# Mutating an antibody Fv against an LprI-domain protein

The target is a lysozyme inhibitor LprI N-terminal domain-containing protein from Alcaligenaceae, and the site is a patch of helices and adjoining loops. The binder is an antibody Fv. All structures and outcomes here are computed, and none has been tested in the lab.

Target sequence: MTPRHRAILAPCLLLLAACGGEDPAPRQARSIADLERQGELPVLDRSEDLGGPDADGNGVRDDIDAWIARQGGAPARQDALRQLARSFRDALLARGDSVAAQEAAWRTTRGVSCVMARSGSSTEGADAVADMRKMSANTQARVLAYLDYSAALDGAILSLPAGDGCDE

Starting Fv: VH: QVQLVQSGAEVKKPGASVKVSCKASGYTFTSYNINWVRQAPRQGLEWMGMIDPNSGNTRYAQKFKDRVTMTRDTSTSTVYMELSSLRSEDTAVYYCARLEFIDFTLALAYWGQGTLVTVSS VL: DIVMTQTPLSLSVTPGQPASISCRSSESLLSFFGENLLYWYLHKPGQPPQLLIYLASDRFSGVPDRFSGSGSGTDFTLKISRVEAEDVGVYYCMQGVKLPYTFGGGTKVEIK

This is the structural model for those sequences.
Amino acid sequence: MTPRHRAILAPCLLLLAACGGEDPAPRQARSIADLERQGELPVLDRSEDLGGPDADGNGVRDDIDAWIARQGGAPARQDALRQLARSFRDALLARGDSVAAQEAAWRTTRGVSCVMARSGSSTEGADAVADMRKMSANTQARVLAYLDYSAALDGAILSLPAGDGCDE
Amino acid sequence: QVQLVQSGAEVKKPGASVKVSCKASGYTFTSYNINWVRQAPRQGLEWMGMIDPNSGNTRYAQKFKDRVTMTRDTSTSTVYMELSSLRSEDTAVYYCARLEFIDFTLALAYWGQGTLVTVSS
Amino acid sequence: DIVMTQTPLSLSVTPGQPASISCRSSESLLSFFGENLLYWYLHKPGQPPQLLIYLASDRFSGVPDRFSGSGSGTDFTLKISRVEAEDVGVYYCMQGVKLPYTFGGGTKVEIK
């Protein structure tokens, strides 16, 4: 008959992942306004336009493009950051359109992979992705658009990117 | 200082409609979305939807989409929730709650006092 | 919809003793922002619900430090280090990662 077994979530092996008994209140929550005052972020667009200003038509909100320029580094990395920024903007503009949302989700998966591949370390890449997420959804309207986007993805299956995910 | 004051309790028959009001004060009315959450007897809290009082745009939970209508009147700083085709299962306390943007997230931080709606034959 | 499961359904606690409430979600609550969008509310008798904890572990303004939240992904805990009489009520967890927002079934805390 069928041998079932080995379907093991042998994850219990690392009981220690549960060190959540650590401190319950490490809150270095920093508002966007604090980060702007400290010069860690540019002054971000707060208009009701979900996509925000894009004066040069490159698909990247102008304030985020300014942040990317401040990062410096190799042109390939700056291109990766712009690719990711476009995918986050696509997600906001998709909102509840399930076809557009799935397309934006695929581009986001690729954009994250590309940033990771073009960053000098996994920490540097992950930090850039996290900062981009905060800047992209920096208003109540933008966060709500992301909730619509997330709902439109319910049940969707996303493919892993082939290669490094970079466009070009 | 932030206050959400709701209309009084209502008794309705099955098949009727109810319209609950939530009057806001102490802040700029159009700057914050208002949510509606209900609690039936011996049950938990259930989110029904929200309205953006600036645009009038709404988002409804699928369960209520065909029976709920949320509106607002900016001249009186008041939002309304209307629930139609009432059933006994709609007996609940209905709350309005203001959506806050805190630390890159949204939270239901300030709530109205609640409105009991009783549906009985 | 994301299902939120709370345990226990009720607690009877001697004043000054600790209490612990568990909340489990059917999906990860880790948001696009890398934060766990898990909230704790207290619904005291005769009052509207009040926000205690947001982002799984951050206390809302005015909430006493005897309340603490922890957890990530799908498993979360609210702890009250020393229960006081004014802590009586029903505690709810809520997820904010997907609409509709969904709540746990509640945990009633009573003084014994």

Numbering is sequential along each chain and follows no antibody scheme. At the start, the heavy-chain CDR-H3 loop covers target I32, Q140, V143 and L144, while the light chain meets target R133, Y146 and L147. Each step is built on the running best and compared with it.

## Step 1: heavy-chain A107I

The binder with heavy-chain A107I is a stronger predicted hit than the starting design. Neither side chain makes a steady target contact from this CDR-H3 position. New packing appears elsewhere: heavy-chain F104 against target L41, and light-chain F33 and E35 against target K134 and R4, respectively. The bulkier isoleucine may support the binding loops from behind. The mutation is carried forward.

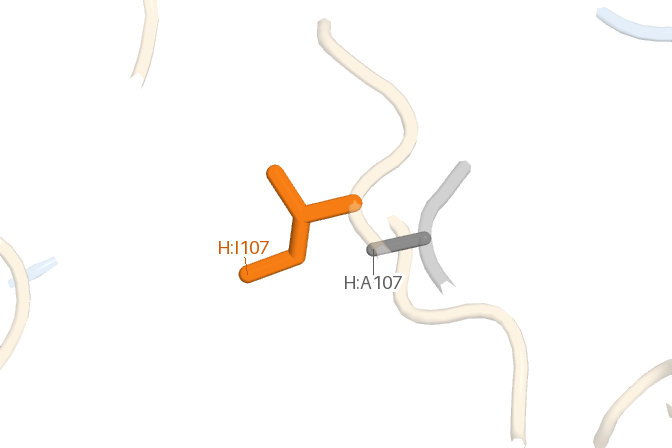
Heavy-chain A107I, with the old side chain gray and the new one orange; target residues, otherwise blue, are too distant to appear. Each close-up shows one of several predicted models, with close polar atoms joined by dashes; the text counts only contacts that most of the models share.

## Step 2: light-chain F32H

With light-chain F32H, the binder is predicted to bind less tightly. In CDR-L1, phenylalanine rests against target F88, R133, A137 and Y146. Histidine keeps the R133 and Y146 contacts, including a backbone hydrogen bond to R133, but loses F88 and A137. Polar links from other binder residues to target E48 and R4 also go. A smaller, more polar ring probably fills this largely hydrophobic patch less well, so phenylalanine stays.

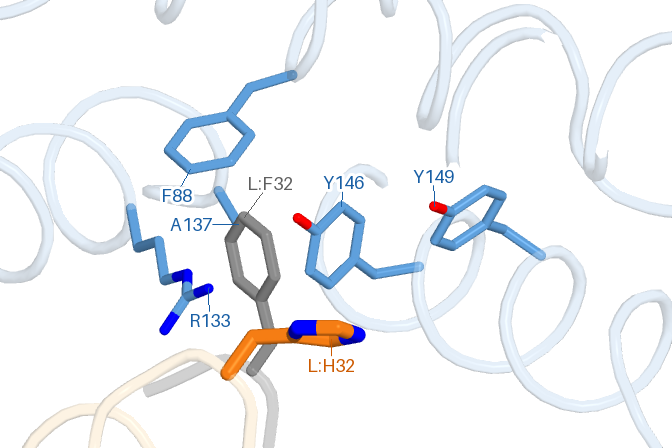
Light-chain F32H with target F88, R133, A137, Y146 and Y149.

## Step 3: light-chain E35D and G96Q

Summary for light-chain E35D with G96Q: a predicted setback. In CDR-L1, glutamate reaches target R4, whereas the shorter aspartate holds no steady contact. Position 96 in CDR-L3 only grazes target L147 either way. The pose shifts, and the losses include the backbone hydrogen bond between heavy-chain D103 and target R30. Shortening the acid or replacing a flexible glycine could be responsible, and neither mutation is kept.

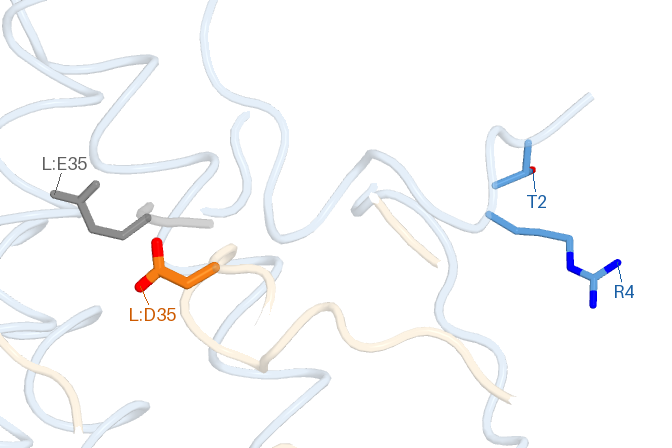
Light-chain E35D with target T2 and R4.

## Step 4: heavy-chain F104Y and light-chain L99F

The binder with heavy-chain F104Y and light-chain L99F is a weaker predicted hit than the running best. The CDR-H3 phenylalanine lies against target I32, L35, L41 and K134, and tyrosine loses both leucines. Nearby, heavy-chain I102 and D103 lose contacts with target A29 and R30. Light-chain position 99 in CDR-L3 meets target L147 with either residue. A hydroxyl may be unwelcome among the leucines, though the paired mutation prevents a firm assignment. Both are dropped.

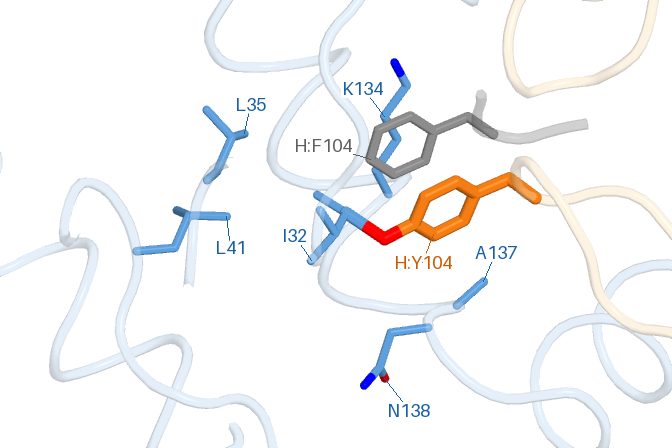
Heavy-chain F104Y with target I32, L35, L41 and K134.

## Step 5: heavy-chain L106Y and light-chain F33Y

With heavy-chain L106Y and light-chain F33Y, the binder is expected to bind far less tightly. Beforehand, the CDR-H3 leucine covers target V143 and L144, and the CDR-L1 phenylalanine contacts target R133, K134, A137 and V143. Afterward, the Fv cannot be placed reliably, so the new contacts are unknown. Extra bulk and polarity around target V143 may spoil a close fit, but either tyrosine could be the cause. The running best is unchanged.

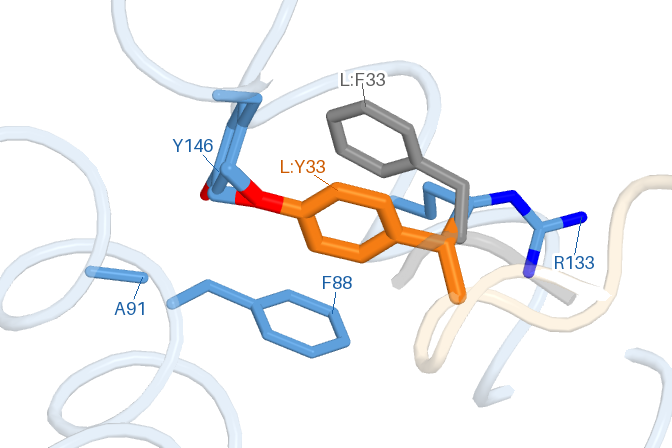
Light-chain F33Y, with the old binder laid onto the new pose, beside target F88, A91, R133 and Y146.

## Step 6: light-chain L99I

Summary for light-chain L99I: a neutral change in the prediction. Leucine sits against target L147, while isoleucine only brushes it, and light-chain E35 loses its contact with target R4. Close packing at this CDR-L3 position therefore seems dispensable, at least with a similar hydrophobic residue in place. Leucine is retained.

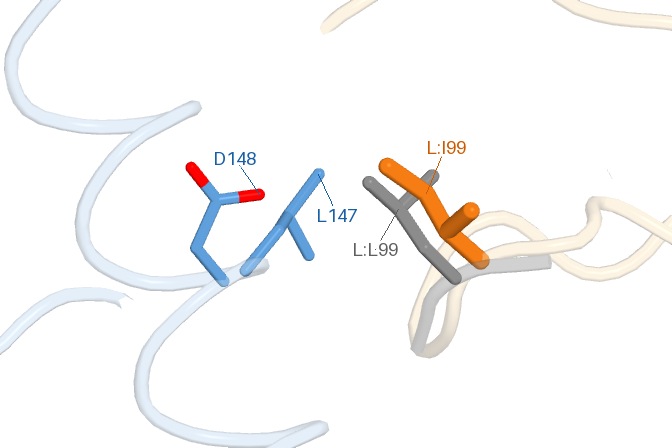
Light-chain L99I with target L147 and D148.

## Step 7: heavy-chain Y32S and light-chain E27R

The binder with heavy-chain Y32S and light-chain E27R is predicted to be a comparable hit to the running best. In CDR-L1, arginine turns a like-charge pairing with target D154 into a salt bridge. Heavy-chain position 32 in CDR-H1 stays at the fringe of target Q140. The pose shifts, and light-chain K98 meets target A151. The better charge match may be worth little in water, or the serine may offset it. Neither mutation is carried forward.

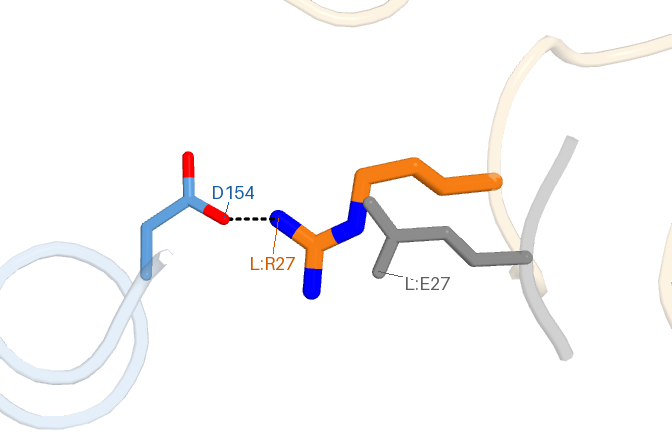
Light-chain E27R with target D154.

## Step 8: heavy-chain A109L

With heavy-chain A109L, the binder is predicted to bind more tightly. This CDR-H3 position has no steady target contact before or after. Elsewhere, contacts with target E48 and R4 disappear, and light-chain D65 approaches the like-charged target D23, so the contacts do not explain the gain. Leucine might steady the base of the loop. It joins heavy-chain A107I in the running best.

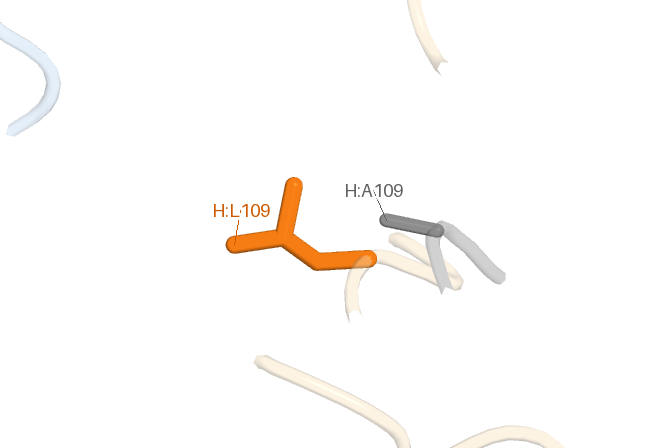
Heavy-chain A109L, with no target residue near enough to draw.

## Step 9: heavy-chain F101S

Summary for heavy-chain F101S: a computed setback. This CDR-H3 ring spans target I32, N138, T139, Q140 and V143, bridging two separate stretches of sequence. Serine merely skims target S31, I32 and Q140. The pose shifts, and although some contacts form elsewhere, heavy-chain D103 loses its salt bridge to target R30. A small polar residue probably cannot replace the ring's broad packing surface. Phenylalanine stays.

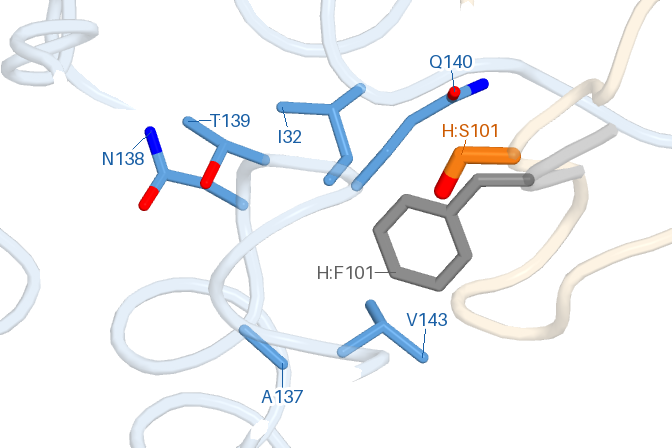
Heavy-chain F101S with target I32, N138, T139, Q140 and V143.

## Step 10: heavy-chain Y32N and light-chain Y101W

The binder with heavy-chain Y32N and light-chain Y101W is a stronger predicted hit than the running best. Both positions remain marginal, the first beside target Q140 and the second, in CDR-L3, beside target L147. Light-chain F32 recovers packing with target F88, which has lapsed in the running best, while heavy-chain D103 loses some with target R30. The larger tryptophan might adjust the neighboring loops, but neither mutation is tested alone, so the credit belongs to the pair. Both are kept.

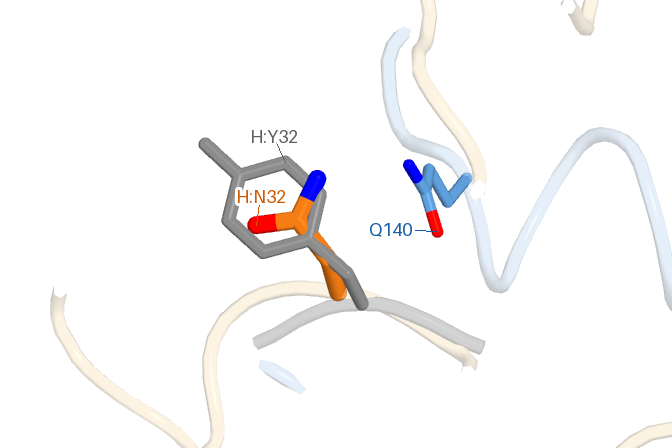
Heavy-chain Y32N with target Q140.

## Step 11: heavy-chain L99T

With heavy-chain L99T, the binder is modelled as binding less tightly. This CDR-H3 leucine contacts target Q140 and L144 and makes a backbone hydrogen bond to Q140. Threonine keeps only the Q140 packing. Heavy-chain N33 gains a contact with target Q140, while heavy-chain D103 loses one with target A29. Threonine is probably too short and polar to cover target L144, and the mutation is dropped.

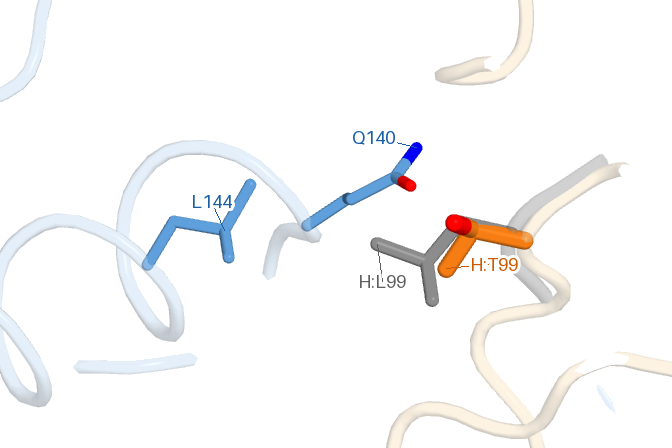
Heavy-chain L99T with target Q140 and L144.

## Step 12: heavy-chain D103G and light-chain F60Y

Summary for heavy-chain D103G with light-chain F60Y: a large predicted setback. The CDR-H3 aspartate rests on target A29 and holds target R30 through a salt bridge and hydrogen bonds to its backbone. Glycine keeps none of this. In CDR-L2, tyrosine loses the phenylalanine's faint contact with target A29. The pose shifts, and heavy-chain F101 and I102 also lose contacts. Removing the charge and loosening the loop is the likelier cause, though it is not isolated. Neither mutation is kept.

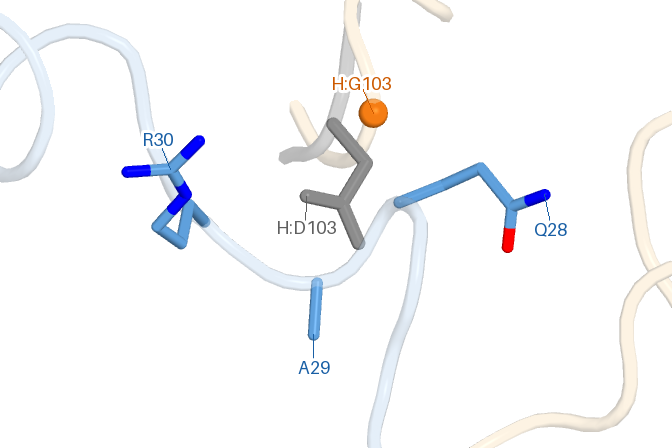
Heavy-chain D103G with target Q28, A29 and R30.

## Step 13: heavy-chain N32T

The binder with heavy-chain N32T is a comparable predicted hit to the running best. Asparagine hardly reaches target Q140, whereas threonine hydrogen-bonds to it, and heavy-chain N33 gains a bond to it as well. Such bonds may add little because they replace bonds to water. Asparagine stays.

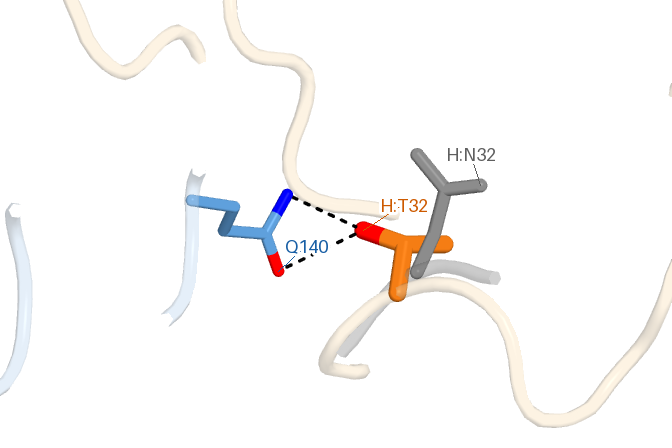
Heavy-chain N32T with target Q140.

## Step 14: light-chain E35F and V97L

With light-chain E35F and V97L, the binder is predicted to bind far less tightly. The glutamate's glancing contact with target R4 is lost, while position 97 in CDR-L3 stays on the edge of target L147. Light-chain F32 loses target A137, and a like-charge pairing between heavy-chain D52 and target E48 disappears. These modest changes do not account for so large a drop. Both mutations are discarded.

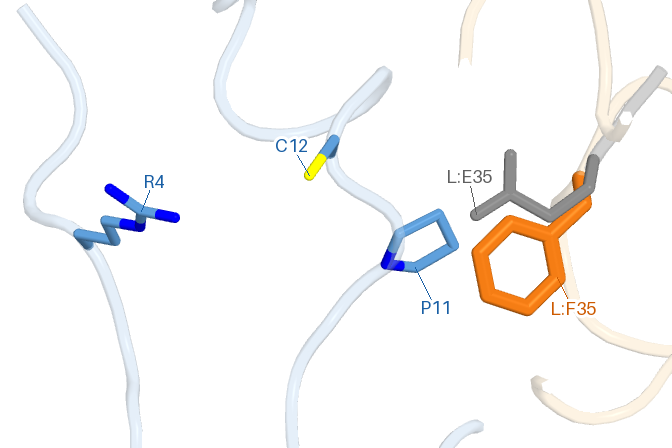
Light-chain E35F with target R4, P11 and C12.

## The overall best and what this target wants

The overall best comes from step 10 and carries heavy-chain Y32N, A107I and A109L plus light-chain Y101W. It is predicted to be far better than the start, with a confidently modelled interface.

Final Fv: VH: QVQLVQSGAEVKKPGASVKVSCKASGYTFTSNNINWVRQAPRQGLEWMGMIDPNSGNTRYAQKFKDRVTMTRDTSTSTVYMELSSLRSEDTAVYYCARLEFIDFTLILLYWGQGTLVTVSS VL: DIVMTQTPLSLSVTPGQPASISCRSSESLLSFFGENLLYWYLHKPGQPPQLLIYLASDRFSGVPDRFSGSGSGTDFTLKISRVEAEDVGVYYCMQGVKLPWTFGGGTKVEIK

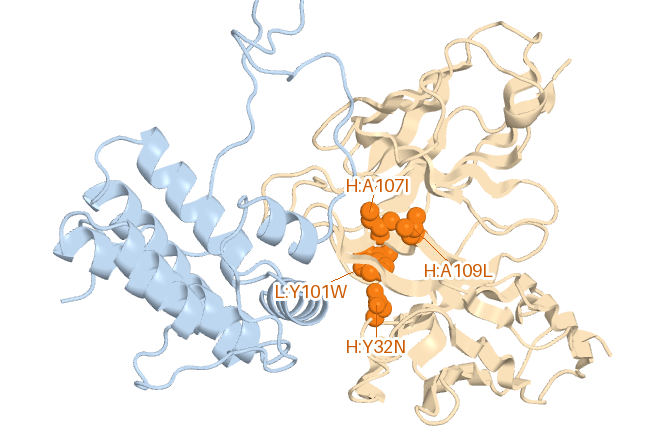
The final complex, with the target pale blue, the binder pale orange and side chains that differ from the start as orange spheres.

The predictions favor a hydrophobic CDR-H3 with a polar anchor. Heavy-chain F101 and F104 place aromatic rings around target I32, heavy-chain L99 and L106 cover target Q140 and L144, and the acidic heavy-chain D103 holds target R30. Alongside, light-chain F32 and F33 supply nonpolar rings around target R133 and A137. Heavy-chain R59 forms a salt bridge with target D148, though no step tests it.

The predicted gains all come from positions with little or no target contact: larger aliphatic residues at heavy-chain 107 and 109, and the paired heavy-chain N32 and light-chain W101. Steps that add a salt bridge to target D154 or hydrogen bonds to target Q140 bring no clear benefit.

The predictions argue against smaller, more polar residues at heavy-chain 99 and 101 or light-chain 32. On the less certain evidence of paired mutations, they also disfavor tyrosine at heavy-chain 104 and 106 or light-chain 33, glycine at heavy-chain 103, and aspartate or phenylalanine at light-chain 35.